Side-chain swaps in a nanobody against an ABM domain

The target is an ABM domain-containing protein from the Terrabacteria group: MPFMIRFDQGTVTVEQYHAINQGLEDAGQGNPVGREYHVGYIEDDGRLSVVDIWDSMENFETFGETLLPVLEAVGADAGEPRILPVDNIILGQ

The starting binder is a nanobody (VHH): EVQLVESGGGLVQAGESLRLSCAASGSTRYISEYGWYRQPPGKQREGVAAIRLWVRLTYAESVKGRFAISKANAKNTVYLQMNSLRPEDTAVYYCKVRRSLRDYWGQGTQVTVSS

The predicted pose of the binder on its target:
């Protein structure tokens, strides 16, 4: 069952988000196994939040072992994620 | 640095319950694991229970159904509820956190279960 992972409780800036993405790419996790979708979006206050769709908690947990050191190296606070089961995905055109 | 303060150990009779607490302080961001380990007399330290990457709970087979790990997010405190205690649960229990690929350990609390 897919899971939605939502990082919306942190204080990540757009600049930090790009640094995080670069750090993940440098660690070989720019396109991690099991992440079906990734959306970085901008809140009304300018913070960057993320919604991911993951195929399993195991794959997300493997990714998280790389994500946490990258967040620390950038000095970013992504907050605790909300983790929700996915009922349906409808692809656009 | 993370500092861990354990409490709740003691002497109990078989079949009774104890609740261990571990308060984490210091640099508590980026923690990937909260866990409890134990060292029985004359044996190596072994894993008991853990919370990995915010949500996944794992337990040693010998404690499944009897022990429960939980976390009070607002307090940075991890608990181990130990029910239906047996003499073989006698050990020094250690709290551990993993932060940024480094492990931090508490000093341990003695649990003694008499028959």
């Amino acid at each position: 069952m897919p899971f939605m992972i939502r990082f919306d409780q942190g204080t990540v800036t757009v600049e930090q988000y790009h640094a995080i993405n670069q750090g993940l790419e440098d660690a070989g996790q720019g396109n991690p196994v099991g992440r079906e979708y990734h959306v970085g979006y901008i809140e009304d206050d300018g913070r960057l939040s993320v919604v991911d769709i993951w195929d399993s908690m195991e794959n997300f947990e493997t990714f998280g072992e790389t994500l946490l050191p990258v967040l620390e190296a950038v000095g970013a606070d992504a907050g605790e994620p909300r983790i929700l089961p996915v009922d349906n995905i409808i692809l656009g055109q | 640095e993370v500092q861990l303060v354990e409490s709740g150990g003691g002497l109990v009779q078989a079949g009774e319950s104890l609740r261990l607490s571990c308060a984490a302080s210091g640099s508590t961001r980026y923690i990937s694991e909260y866990g409890w380990y134990r060292q029985p007399p004359g044996k190596q330290r072994e894993g008991v229970a853990a919370i990995r990457l915010w949500v996944r709970l794992t337990y040693a087979e010998s404690v499944k159904g009897r022990f429960a790990i939980s976390k009070a997010n607002a307090k940075n405190t991890v608990y181990l509820q130990m029910n239906s205690l047996r003499p073989e649960d006698t050990a020094v229990y250690y709290c551990k956190v993993r932060r940024s690929l480094r492990d931090y350990w508490g000093q341990g609390t003695q649990v003694t279960v008499s028959s």

The site is a helical stretch of the target from Met57 to Glu72, the loop from Ala76 to Pro81, and the strand residues Phe7 and Ile83. It mixes hydrophobic side chains with acidic ones. The nanobody meets it mainly through CDR1 (Arg29, Tyr30), CDR2 (Leu53 to Arg56) and CDR3 (Arg99, Ser100). Numbering is sequential along each chain, not by an antibody scheme.

All structures and outcomes here are computed, and none is measured at the bench. Every swap is in the nanobody, and each variant is made from and compared with the baseline, the best design so far.

The first variant changes arginine 29 to lysine and tryptophan 54 to isoleucine, and it underperforms in silico. In the baseline, Arg29 forms a salt bridge with target Asp77, while Trp54 lies against target Phe7, Phe60, Leu68, Glu80 and Pro81. The variant has no reliable placement. Losing the broad ring is a plausible cause, but the swaps cannot be separated.

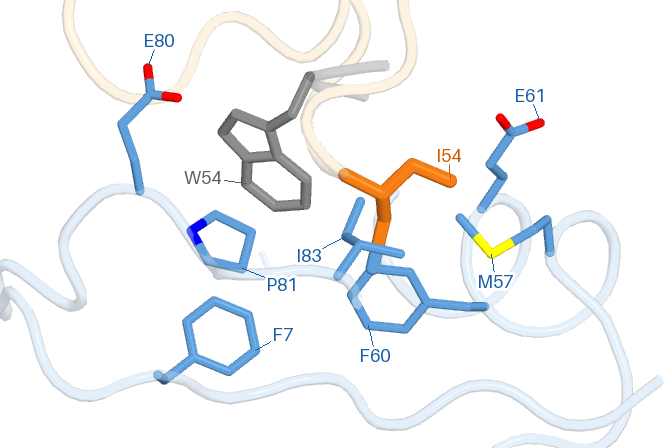
Tryptophan 54 to isoleucine, with the old side chain gray, the new one orange, and target residues including Phe7, Phe60 and Pro81 blue. These views use one predicted model apiece and draw its polar contacts as dashes; some don't hold up in repeat predictions, and the text doesn't count them.

Swapping tyrosine 30 to aspartate underperforms the baseline. The CDR1 tyrosine rests on target Leu71, Glu72 and Ala76 and hydrogen-bonds to the Ala76 backbone. Aspartate yields no trustworthy complex, perhaps because it removes the ring and brings negative charge to an acidic surface.

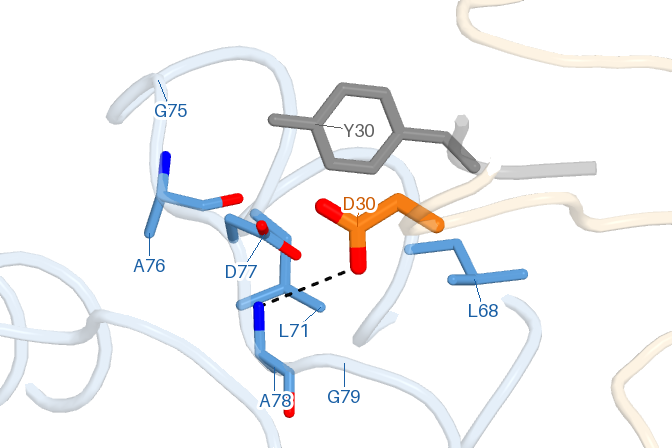
Tyrosine 30 to aspartate, near target Leu68, Leu71 and Ala76.

With serine 32 to isoleucine, in CDR1, performance is level with the baseline. Serine only grazes target Leu68, whereas isoleucine packs against it, and binder Arg52 gains contact with target Glu65. The extra packing brings no evident benefit, and the swap is not kept.

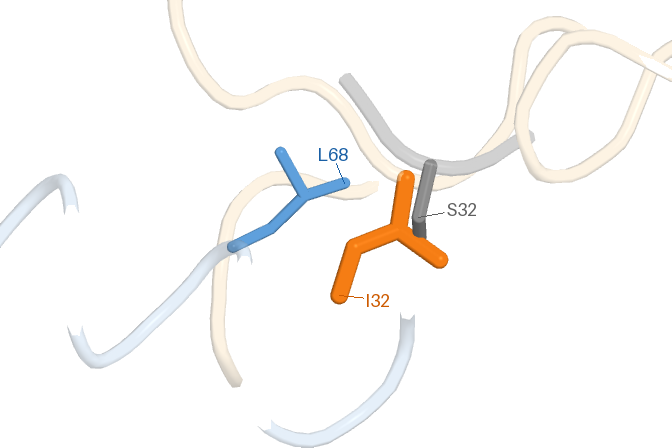
Serine 32 to isoleucine, beside target Leu68.

Arginine 29 to phenylalanine, paired with tryptophan 54 to valine, underperforms. The pair removes both the charge facing target Asp77 and the large ring beside target Phe7, and the binding mode becomes uncertain. Either loss could be responsible.

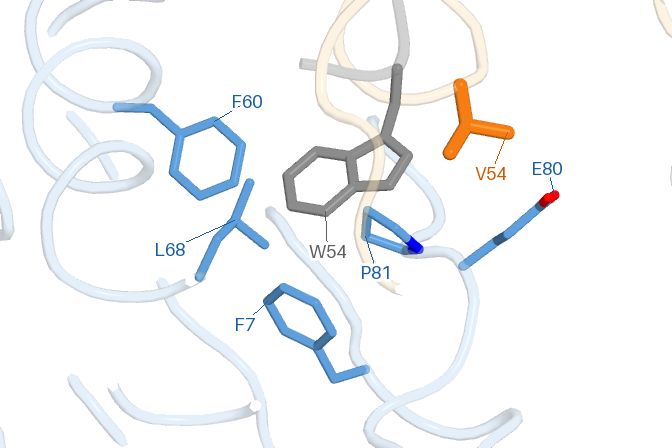
Tryptophan 54 to valine, with target Phe7, Phe60, Leu68, Glu80 and Pro81.

Combining leucine 53 to methionine with leucine 101 to arginine outperforms the baseline in silico. In CDR2, Met53 keeps leucine's contacts with target Glu61, Gly64 and Leu68 and trades Glu65 for Phe60. In CDR3, Leu101 has no stable partner, but Arg101 hydrogen-bonds to the target's Glu65 backbone and touches Pro69. Binder Arg52 and Arg98 gain salt bridges to target Glu61 and Glu65, respectively, while Tyr30 and Arg56 lose some packing. Flexible packing and added positive charge could both help, and both swaps enter the baseline.

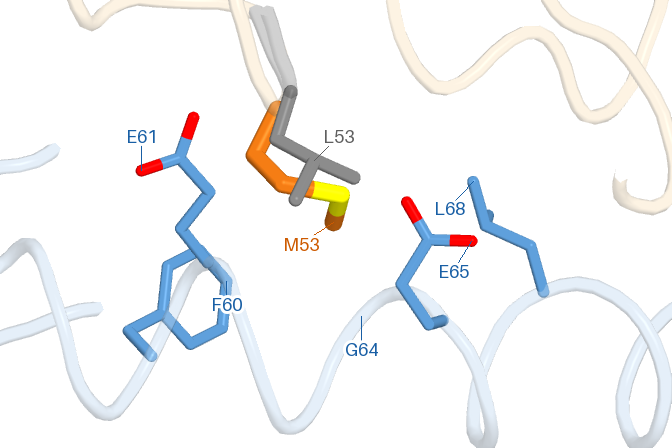
Leucine 53 to methionine, among target Phe60, Glu61, Gly64, Glu65 and Leu68.

Next come tyrosine 30 to leucine and serine 32 to asparagine, which together underperform by a wide margin. The baseline has Tyr30 packed and hydrogen-bonded to the target, with Ser32 just brushing target Glu65 and Leu68. No dependable pose emerges for the variant. The tyrosine has more to lose, though this pair cannot assign the blame.

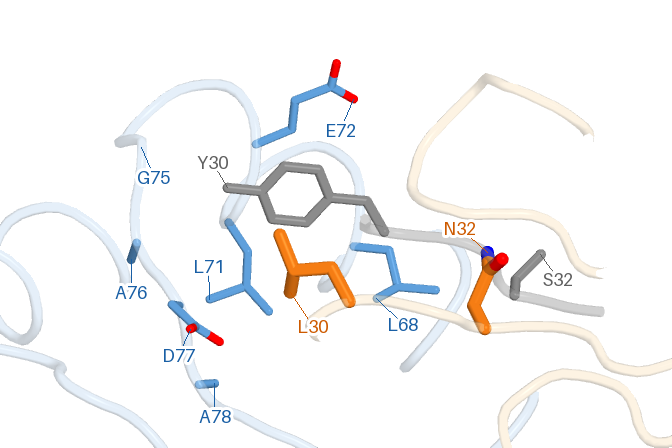
Tyrosine 30 to leucine and serine 32 to asparagine, near target Leu68, Leu71, Glu72 and Ala76.

Changing arginine 99 to lysine strongly outperforms the baseline. Both side chains form a salt bridge from CDR3 to target Glu72, so that contact does not explain the gain. Elsewhere, Tyr30 adds packing on target Leu68 and a hydrogen bond to the Ala78 backbone, and Ser32 bonds to target Glu65. The Arg52 salt bridge goes, as does some packing by Arg29 and Trp54. The smaller charged group may let CDR1 settle more favorably. Lys99 is carried forward.

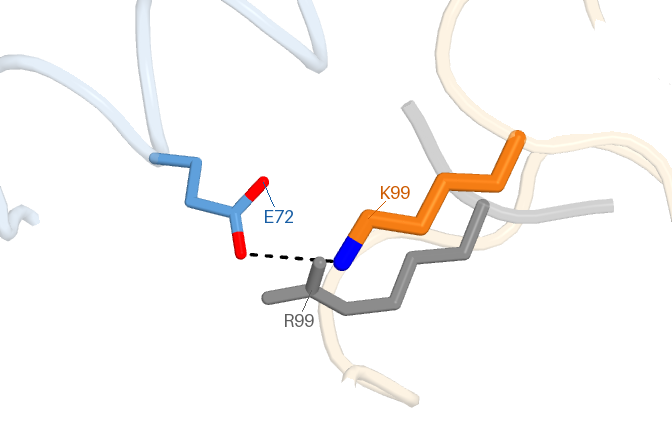
Arginine 99 to lysine, facing target Glu72.

A variant with tryptophan 54 to arginine and arginine 101 to asparagine underperforms badly. In the current baseline, Trp54 covers target Phe7, Leu68, Glu80 and Pro81, and Arg101 lies along target Glu65 and bonds to Thr66. With both replaced, the nanobody cannot be placed with confidence, and neither swap can be singled out.

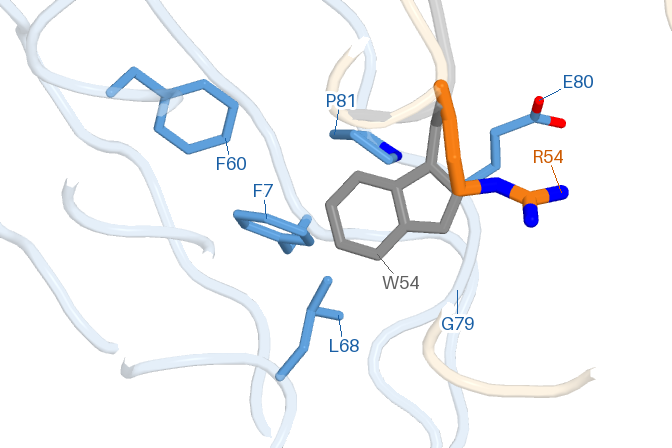
Tryptophan 54 to arginine, with target Phe7, Phe60, Leu68, Glu80 and Pro81.

Serine 27 to asparagine performs about the same as the baseline. A glancing CDR1 contact with target Glu72 becomes a hydrogen bond, while Arg101 stops packing on target Glu65. The changes may offset each other, and Ser27 stays.

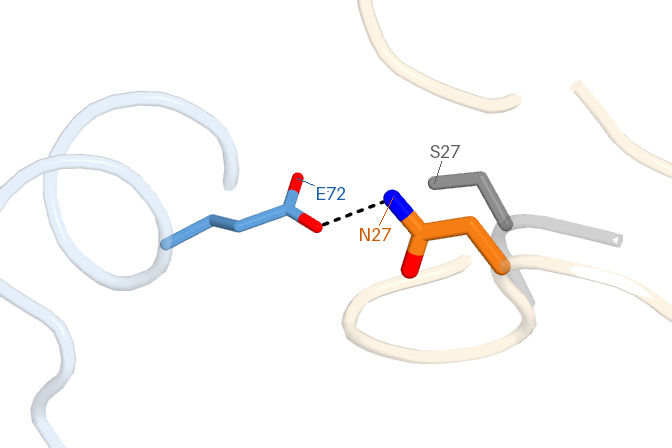
Serine 27 to asparagine, beside target Glu72.

Swapping both arginine 29 to asparagine and arginine 56 to asparagine makes no clear difference in silico. Position 29 exchanges its salt bridge to target Asp77 for packing and a hydrogen bond at Glu72. Position 56 exchanges packing and a salt bridge at target Glu61 for a hydrogen bond there and packing on Met57. Ser32 loses its bond to target Glu65. Neutral polar groups seem able to stand in for these charges, but the baseline keeps its arginines.

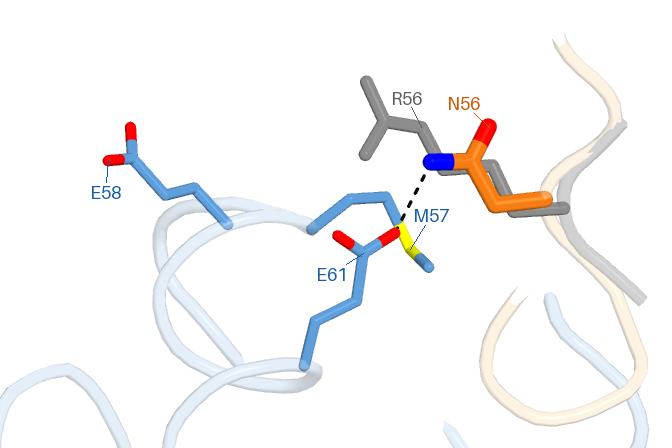
Arginine 56 to asparagine, with target Met57, Glu58 and Glu61.

On its own, arginine 101 to glycine underperforms. Glycine scarcely reaches target Glu65 and loses the hydrogen bond to Thr66. This suggests that the arginine's reach and polar tip are useful, although glycine may also loosen CDR3.

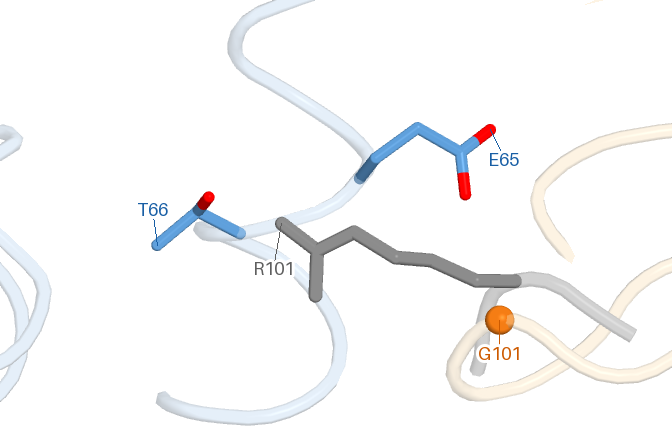
Arginine 101 to glycine, near target Glu65 and Thr66.

The single swap of tryptophan 54 to arginine underperforms heavily. Packing on target Phe7, Leu68 and Pro81 disappears, leaving only light contact with Gly79 and Glu80. Binder Val55 picks up target Glu80, and Arg29 loses its salt bridge. Even on an acidic target, positive charge appears to be no substitute for a flat ring over this hydrophobic patch.

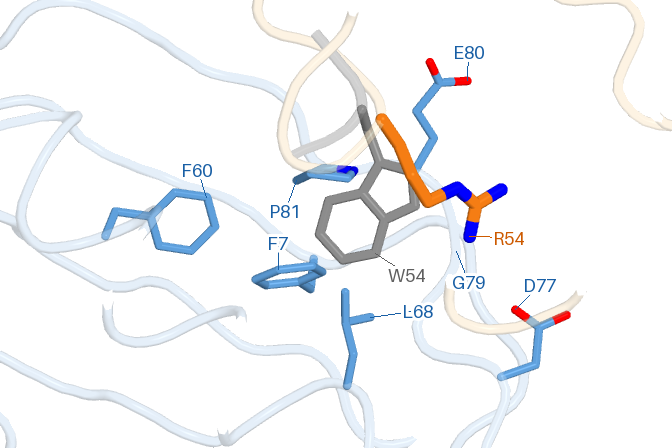
Tryptophan 54 to arginine, near target Phe7, Leu68, Gly79, Glu80 and Pro81.

Tyrosine 30 to valine underperforms by a large margin, with no credible pose. Tyr30 now spans target Leu68, Leu71 and Glu72 and bonds to the backbone at Ala76 and Ala78. Valine is probably too short to cover that surface, and its side chain cannot hydrogen-bond.

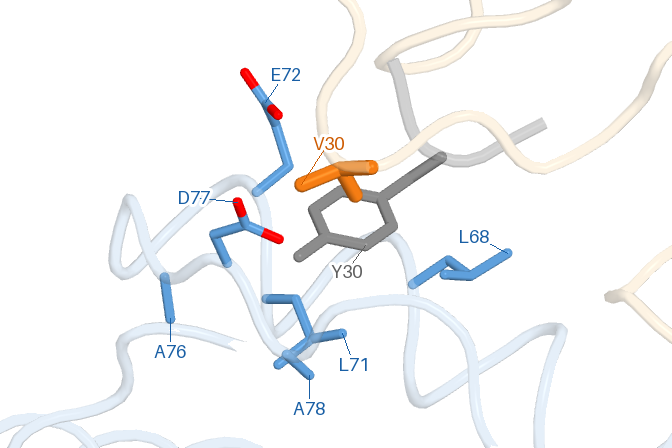
Tyrosine 30 to valine, with target Leu68, Leu71, Glu72, Ala76 and Ala78.

When the swap is arginine 52 to serine, in CDR2, the variant underperforms. Packing on target Glu61 gives way to a hydrogen bond. Arg29 and Trp54 gain contacts, but the neighboring Met53 comes away from target Phe60, Glu61 and Gly64. The arginine may therefore help hold Met53 against the helix.

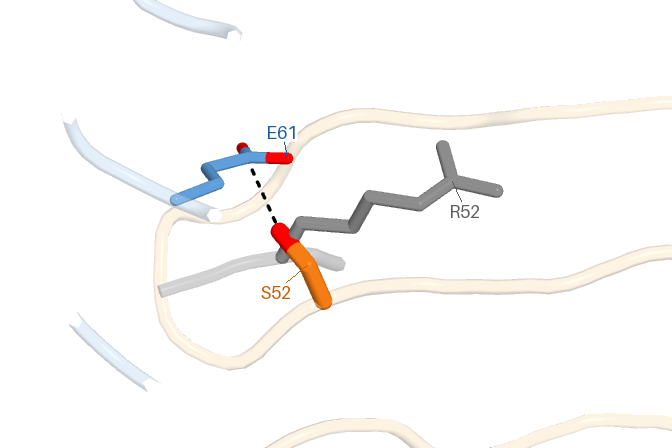
Arginine 52 to serine, beside target Glu61.

Reverting methionine 53 to leucine underperforms in silico. Both residues touch target Phe60, Glu61, Gly64 and Leu68, and Trp54 even regains Phe60, so the contacts do not account for the drop. The isolated swap does favor methionine in this baseline, possibly because an unbranched chain fits the helix surface better.

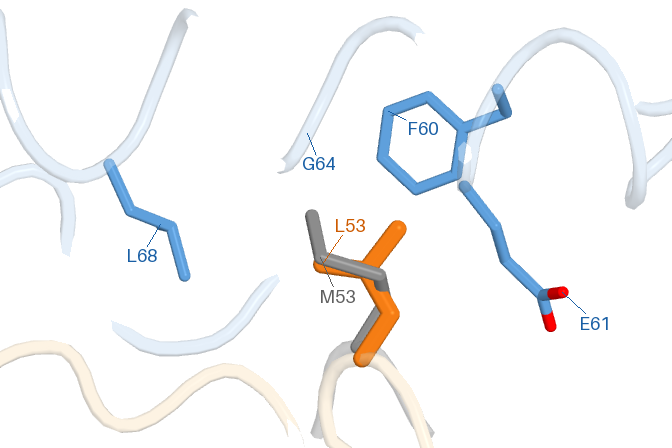
Methionine 53 to leucine, among target Phe60, Glu61, Gly64 and Leu68.

For tyrosine 30 to phenylalanine, the result is marked underperformance. The ring still packs on target Leu68, Leu71 and Glu72, but the hydrogen bonds to the Ala76 and Ala78 backbone vanish, along with the salt bridge from Arg29 to target Asp77. Only a hydroxyl separates these side chains, which suggests that it fastens CDR1 to the target loop.

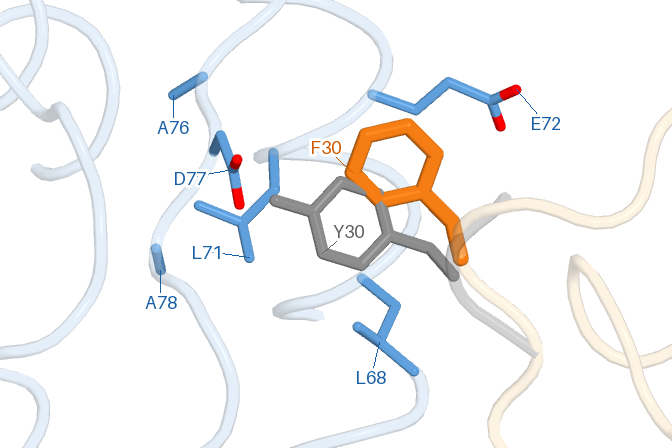
Tyrosine 30 to phenylalanine, with target Leu68, Leu71, Glu72, Ala76 and Ala78.

Lysine 99 to tyrosine underperforms the baseline. The salt bridge to target Glu72 becomes a hydrogen bond with packing. Arg29 and Trp54 gain some packing, but the Arg29 salt bridge is lost, and Ser32 and Arg101 give up contacts with target Glu65. A slim, positive side chain seems to suit this position better than a neutral ring.

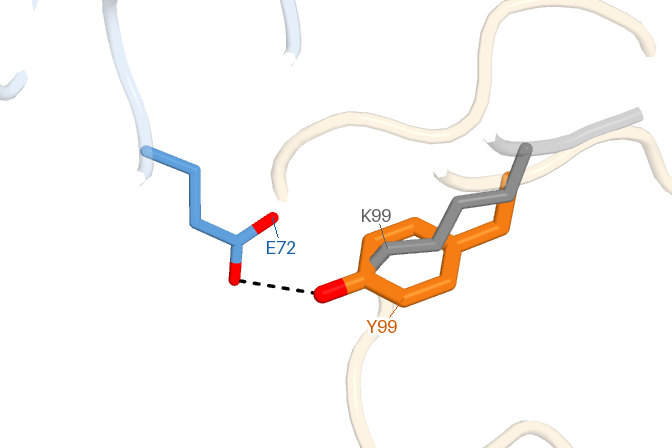
Lysine 99 to tyrosine, facing target Glu72.

Pairing tyrosine 30 to phenylalanine with isoleucine 31 to leucine underperforms. Phe30 again keeps the packing and loses the bonds to the target backbone, while either residue at position 31 only skims target Leu68. The drop is milder than with Phe30 alone, and the contacts at position 31 do not show why.

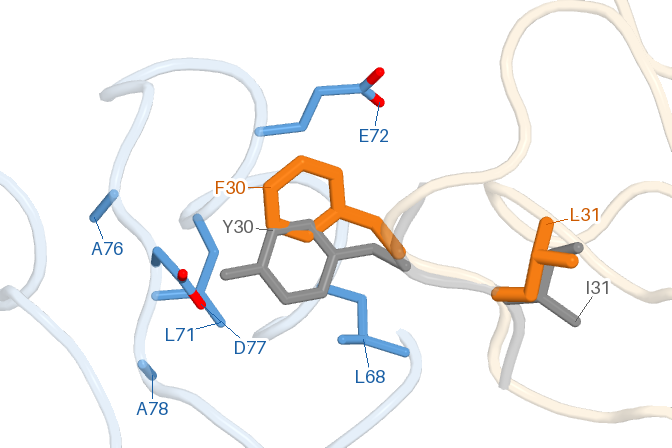
Tyrosine 30 to phenylalanine and isoleucine 31 to leucine, near target Leu68, Leu71, Glu72 and Ala76.

Made alone, serine 32 to asparagine outperforms the baseline in silico. Serine's hydrogen bond to target Glu65 is replaced by one to the Gly64 backbone, plus packing on Leu68. Isoleucine packed there without benefit in an earlier baseline, so the backbone bond may be what helps. The result also points to Leu30 as the likelier problem in the earlier pair containing Asn32. The swap is kept.

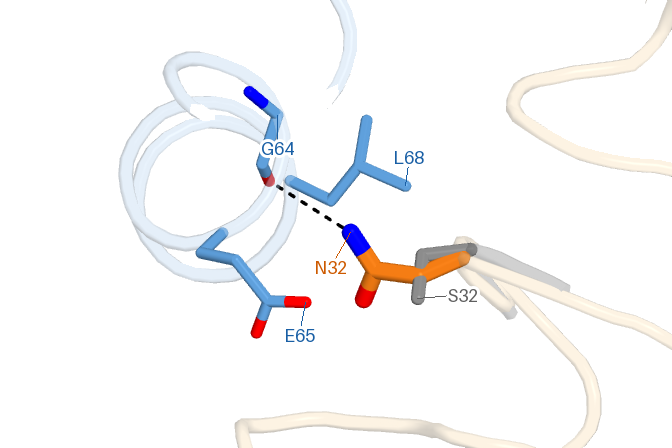
Serine 32 to asparagine, with target Gly64, Glu65 and Leu68.

The best design overall carries Asn32, Met53, Lys99 and Arg101. It far outperforms the start in silico, and its interface is predicted with confidence: EVQLVESGGGLVQAGESLRLSCAASGSTRYINEYGWYRQPPGKQREGVAAIRMWVRLTYAESVKGRFAISKANAKNTVYLQMNSLRPEDTAVYYCKVRKSRRDYWGQGTQVTVSS

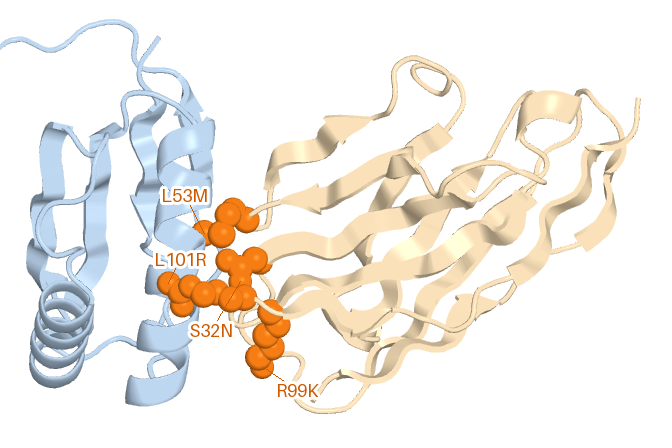
The final complex, with the target pale blue, the binder pale orange, and side chains that differ from the start as orange spheres.

For this target, the predictions favor aromatic anchors at binder positions 30 and 54. Position 30 calls for tyrosine, with its ring on target Leu68, Leu71 and Glu72 and its hydroxyl available to the loop backbone. Position 54 calls for tryptophan over target Phe7, Leu68 and Pro81. Along the helix, methionine is preferred at 53, and asparagine at 32, where it reaches the target's Gly64 backbone.

Around these anchors, the predictions favor long, positive side chains facing the target's glutamates: lysine at 99 for Glu72, arginine at 52 for Glu61, and arginine at 101 for Glu65 and neighboring Thr66. Positions 27, 29 and 56 appear more tolerant, accepting asparagine. The swaps to avoid are those that strip the hydroxyl or ring from 30, replace the ring at 54, shrink 52 or 101, or put a ring at 99. An added contact alone is no assurance of better predicted binding.